The target is a DUF493 domain-containing protein from Campylobacterales.

Target sequence: MIDLSKETLALNYPCTWIYKLVCHHEKDIKEIVVDVLKTREHSVKESKTSSKGKYKSYSLELLVHNEDDRKELYKLLSDHEHIKMII

Starting binder: GDDDFEDFDFIDEVIEDILSDLFNDLDDKDSEKDAQRALEAIQNLIQQVPEYFEDNPRVRIKLIKLMKKVIKRKGGMPKSYQKEFLSLIRKWLN

The two are predicted to dock like this:
């Protein structure tokens, strides 16, 4: 979990942010992301498949409006039952 | 069928790829945004899967490499992150 009390480097908002997501290969990442983001514009690209093909990683890129928005999106993604890991 | 150990084995290559991407982004541009992404990624990995790094020295080496990259960063980093990262590096190198 992100420690909200830690100092953040000075970022200029709004800015594009990238979340790294890990999901089981059978899950539809586009459905998962739309479930969280609803109508927010974003792009999702597959990055890596594990050597046995069981997991895939994705880069979710979107405009974040401020630090609260960025951290809230992290929490919503982290809480989704089909996202195994968010980084 | 799948078990808990097999699931962790699958994740190591994905984690390695994520760590390598973060390192390369910092090595290429070293922007404040790339630095913050690296700081938070390291924190999140340590908190989410700490036992994984205790048991996987190959991935641990990549995490240490990224930690050192951020520590040596010319733009600096918040001291609370630096203190934590140095403590872990010392633990794992001993």
């Amino acid at each position: 979990m992100i420690d909200l009390s830690k100092e953040t480097l000075a970022l200029n908002y709004p800015c594009t942010w990238i979340y790294k997501l890990v999901c089981h290969h059978e899950k539809d990442i586009k459905e998962i992301v739309v479930d969280v983001l609803k109508t927010r514009e974003h792009s999702v690209k597959e990055s890596k498949t594990s050597s046995k093909g069981k997991y895939k990683s994705y880069s979710l890129e979107l405009l974040v409006h401020n630090e609260d928005d960025r951290k809230e999106l992290y929490k919503l993604l982290s809480d989704h039952e089909h996202i195994k890991m968010i980084i | 069928g799948d078990d808990d150990f097999e699931d962790f084995d699958f994740i190591d290559e994905v984690i390695e790829d994520i760590l390598s991407d973060l390192f390369n982004d910092l090595d290429d541009k070293d922007s404040e945004k790339d630095a913050q992404r690296a700081l938070e990624a390291i924190q999140n990995l340590i908190q989410q899967v700490p036992e994984y790094f205790e048991d996987n020295p190959r991935v641990r080496i990549k995490l240490i490499k990224l930690m050192k990259k951020v520590i040596k960063r010319k733009g600096g980093m918040p001291k609370s992150y630096q203190k934590e990262f140095l403590s872990l590096i010392r633990k794992w190198l001993n």

All structures and binding outcomes here are computed predictions, not measurements.

## Trial 1: D21P

How does D21P compare in affinity with the parent, the best design so far?

Result: It is predicted to fall far short. D21, in the binder's first helix, forms a salt bridge with target K20. Proline keeps no steady contact, and the pose shifts. Lost charge pairing and a distorted helix could both contribute.

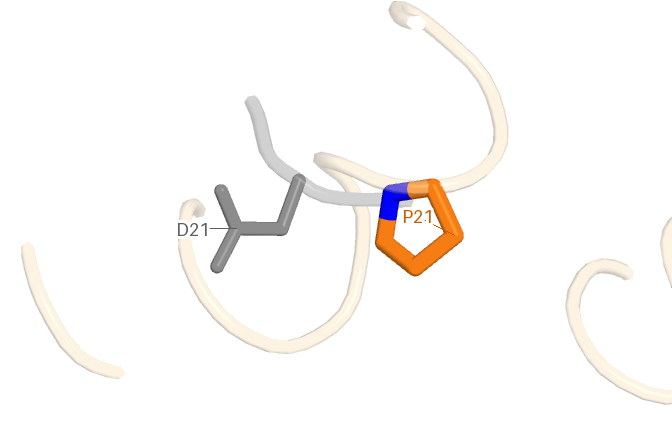
D21P, with no target residue near enough to draw; close-ups show old side chains gray, new ones orange and target residues blue. Throughout, dashed lines are the polar contacts of just the one model drawn; a bond that most other predictions lack is treated as absent in the text.

## Trial 2: E6V

Is E6V bad news for binding?

Result: Neither good nor bad, by prediction. This binder loop residue had no steady contact. Valine reaches target Y55, but binder E13 stops packing against target S51, perhaps offsetting any gain. The parent stays.

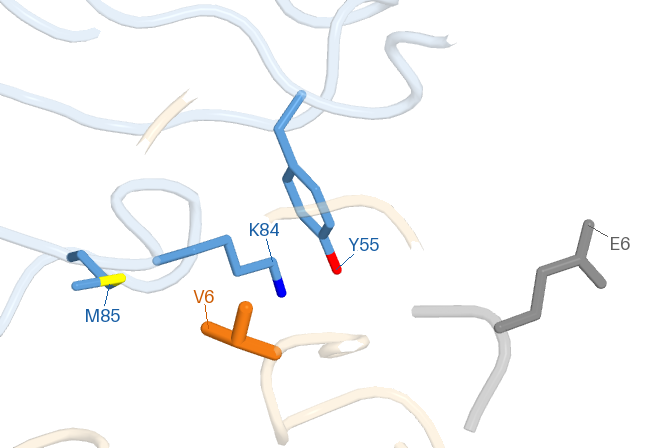
E6V with target Y55, K84 and M85.

## Trial 3: E40W

Is the binder improved by E40W?

Result: It appears not; predicted binding worsens. In the second helix, glutamate pairs with target R70. Tryptophan instead lies against target L9, W17 and Y74, and the pose shifts. The added nonpolar contact apparently cannot replace the salt bridge.

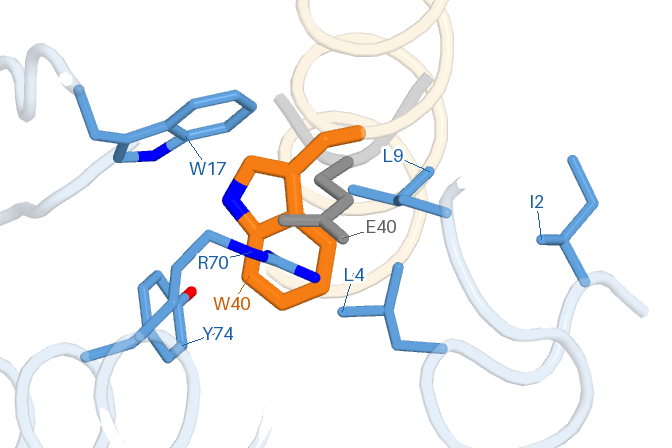
E40W with target L9, W17, R70 and Y74.

## Trial 4: R37E

Should I expect R37E to leave binding intact, or change it?

Result: Expect a change for the worse. Both side chains rest on target W17 from the second helix, so the contacts do not explain the loss. Possibly the aromatic ring prefers a positive neighbor.

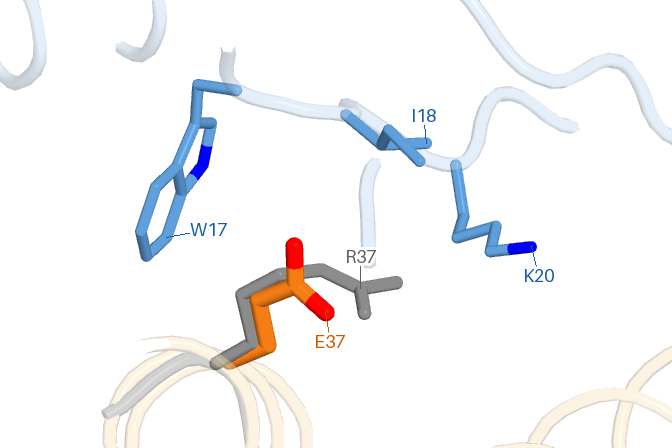
R37E with target W17, I18 and K20.

## Trial 5: Y81K

Does the Y81K variant gain or lose affinity?

Result: It loses predicted affinity. Tyrosine, in the fifth helix, packs against target K6, whereas lysine only grazes it. The pose shifts, and binder P78 leaves target E7. A broad ring probably supports K6 better than another positive side chain does.

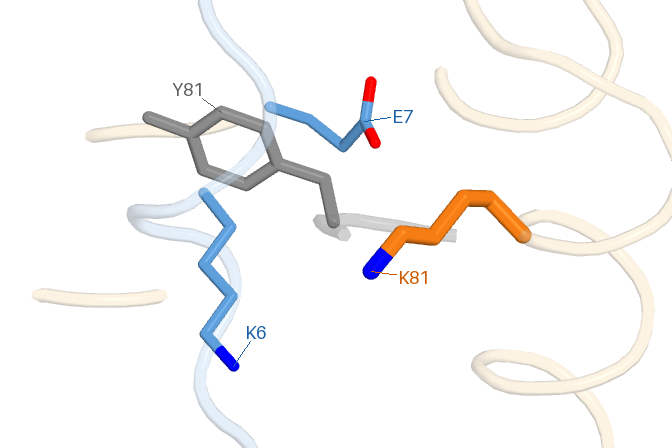
Y81K with target K6 and E7.

## Trial 6: Q47A

How does Q47A compare with the parent?

Result: It matches closely in predicted affinity. This second-helix glutamine touches target M1 and hydrogen-bonds to its backbone, while alanine hardly reaches it. Holding the target's chain end seems to matter little. The parent stays.

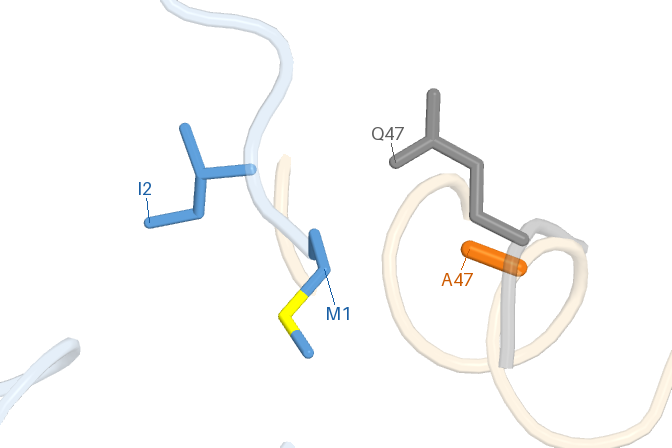
Q47A with target M1 and I2.

## Trial 7: K33R

Is K33R bad news for binding?

Result: No, the prediction is good news, and this becomes the parent. From the second helix, arginine keeps lysine's hydrogen bond to the target T16 backbone and its contact with W17, though not with C15. Its flat guanidinium group may suit the tryptophan ring better. Binder E6 also gains a salt bridge with target K54, so the benefit may be partly indirect.

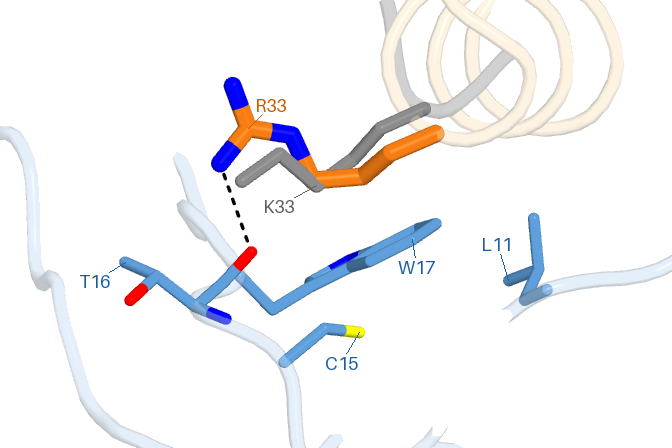
K33R with target C15, T16 and W17.

## Trial 8: D3M

Is the binder improved by D3M?

Result: It appears not; predicted binding is about the same. In the binder's opening loop, aspartate had no steady partner, while methionine touches target M85. Other contacts come and go, with no evident net benefit. The parent stays.

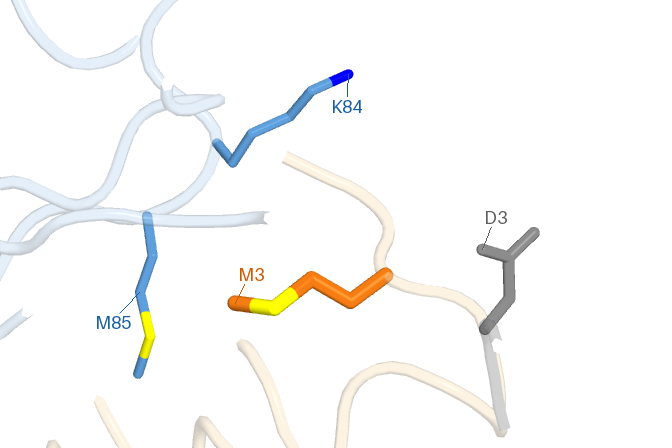
D3M with target K84 and M85.

## Trial 9: E32G

Should I expect E32G to leave binding intact, or change it?

Result: Expect a large change for the worse. Glutamate only brushes target L9, A10 and L11, and glycine has no steady contact. Such light contacts hardly explain the loss. The pose shifts, perhaps because flexible glycine loosens the second helix, which carries much of the interface.

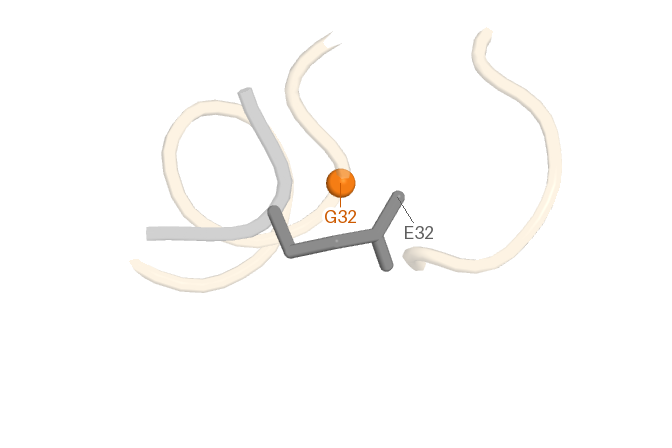
E32G, with no target residue near enough to draw.

## Trial 10: E40Q

Does the E40Q variant gain or lose affinity?

Result: It loses predicted affinity. Glutamine has nearly glutamate's shape and hydrogen-bonds to target R70, but cannot form the salt bridge. Together with E40W, this suggests that the negative charge itself matters.

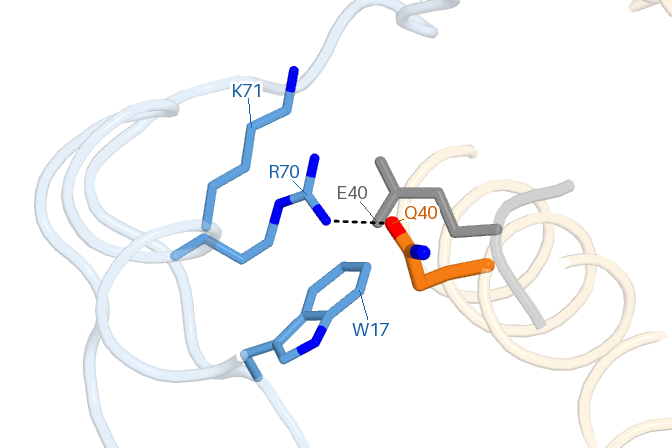
E40Q with target W17, R70 and K71.

## Trial 11: V14I

How does V14I compare with the parent?

Result: It outperforms the parent in predicted affinity and replaces it. Valine, in the first helix, rests on target S57. Isoleucine keeps that contact and extends to target V22, K48, S50, Y55 and K56. The extra carbon probably fills space against the target's strands while preserving valine's branched, nonpolar character.

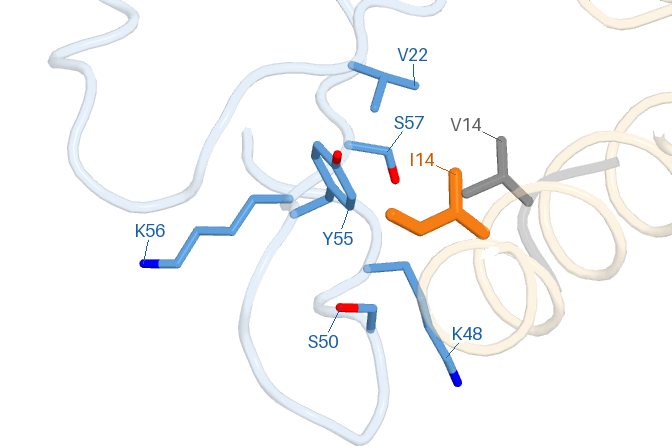
V14I with target V22, K48, S50, Y55, K56 and S57.

## Trial 12: E84F

Is E84F bad news for binding?

Result: Neither good nor bad, by prediction. This fifth-helix position trades a salt bridge with target K6 for packing against target L4, and binder S80 gains a hydrogen bond to target E7. The exchange seems roughly even, so the parent stays.

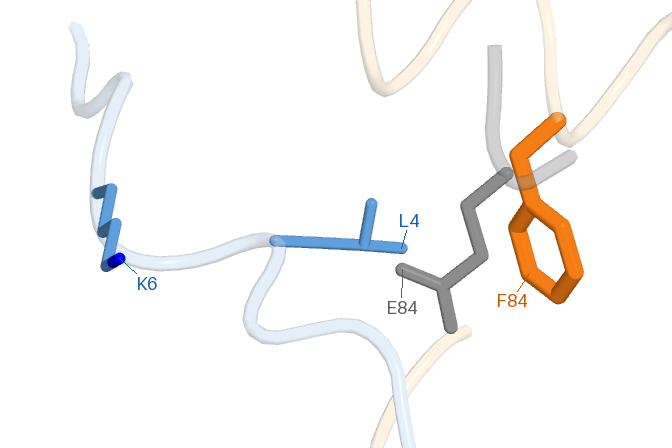
E84F with target L4 and K6.

## Trial 13: I14N

Is the binder improved by I14N?

Result: It appears not; predicted binding worsens. Asparagine hydrogen-bonds to target S57 but gives up isoleucine's broad packing, including that against target V22 and Y55. The site seems to value nonpolar bulk above a polar bond.

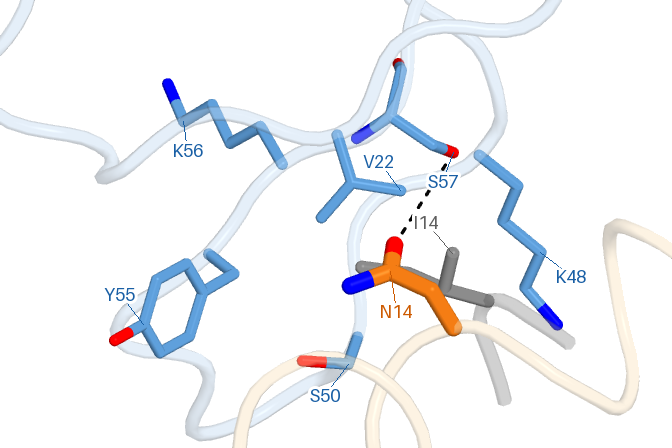
I14N with target V22, Y55 and S57.

## Trial 14: D21E

Should I expect D21E to leave binding intact, or change it?

Result: Expect it to stay intact. Glutamate preserves the salt bridge with target K20, whose flexible side chain can probably accommodate either acid. The parent keeps aspartate.

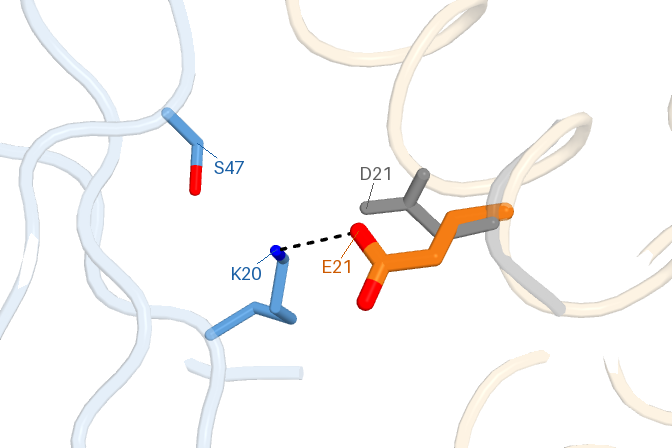
D21E with target K20 and S47.

## Trial 15: F10D

Does the F10D variant gain or lose affinity?

Result: It gains predicted affinity and becomes the parent. Just before the first helix, phenylalanine packs against target K52 and Y55, while its backbone hydrogen-bonds to target S50. Aspartate gives up Y55, keeps the rest, and adds hydrogen bonds to target S50 and S51 and the backbone of S51, K52 and K54. A compact carboxylate likely suits this lysine-rich loop, where hydroxyls and backbone amides can donate hydrogen bonds.

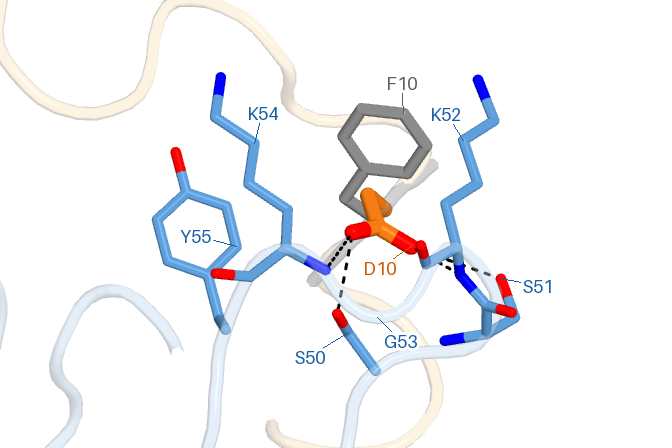
F10D with the target segment from S50 to Y55.

## Trial 16: D21E

How does D21E compare with the parent now that it carries D10?

Result: It again matches closely in predicted affinity. Either acid pairs with target K20, and a new contact between binder R37 and target I18 brings no clear benefit. Aspartate stays.

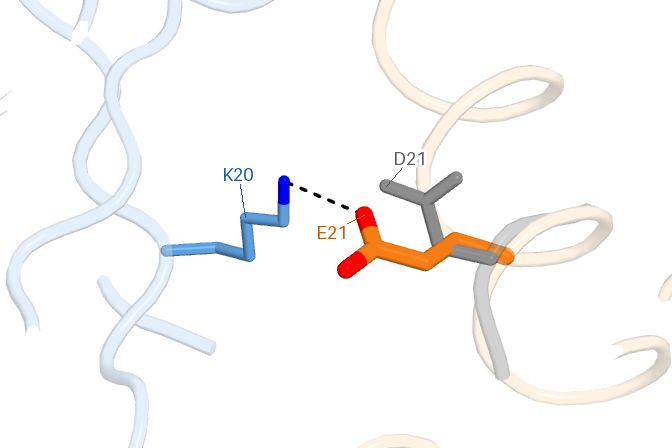
D21E with target K20.

## Trial 17: R37N

Is R37N bad news for binding?

Result: Yes, the prediction is bad news. In this parent, arginine lies against target W17 and hydrogen-bonds to the target I18 backbone. The shorter asparagine keeps only the W17 contact. Since glutamate also fared worse, arginine's reach, positive charge or both probably matter.

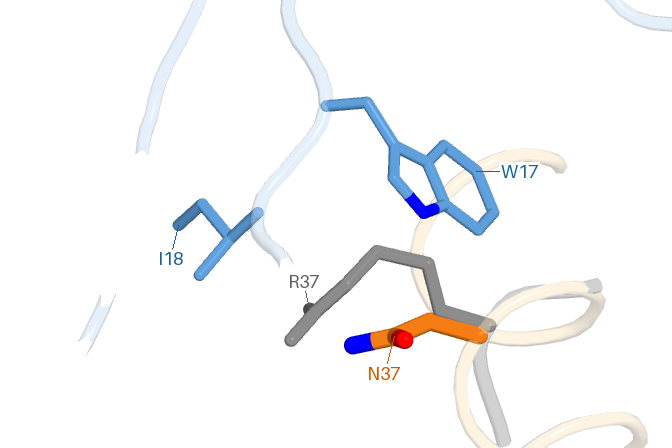
R37N with target W17 and I18.

## What the target wants

The best design carries K33R, V14I and F10D and is predicted to bind far better than the start.

Final binder: GDDDFEDFDDIDEIIEDILSDLFNDLDDKDSERDAQRALEAIQNLIQQVPEYFEDNPRVRIKLIKLMKKVIKRKGGMPKSYQKEFLSLIRKWLN

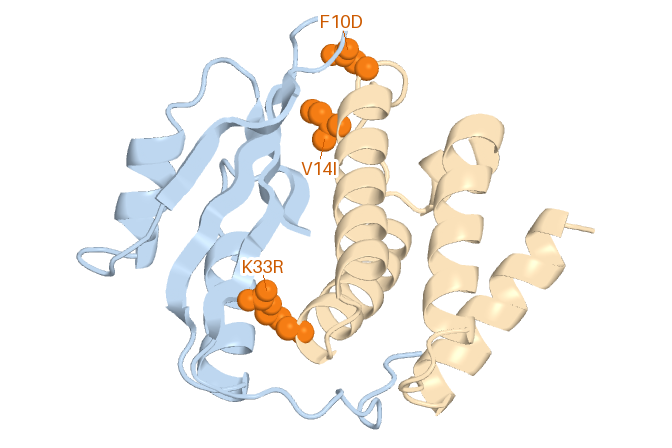
The final complex, with the target pale blue, the binder pale orange and the changed side chains as orange spheres.

Around the binder's first helix, the predictions favor aspartate at position 10 for the target's S50–K54 loop, isoleucine at 14 against the strands bearing V22 and Y55, and either acid at 21 for target K20. In the second helix, they favor arginines at 33 and 37, which meet target W17 and the nearby backbone, and glutamate at 40 for target R70. At 81, tyrosine is preferred to lysine beside target K6. Binder positions 3, 6, 47 and 84 tolerate the swaps tried.

The predictions argue against asparagine at 14, removing the charge at 40, and replacing R37 with a shorter polar or acidic residue. The largest predicted losses come from proline at 21 and glycine at 32, which suggests avoiding residues that unsettle the binding helices, even where the original side chain makes little contact.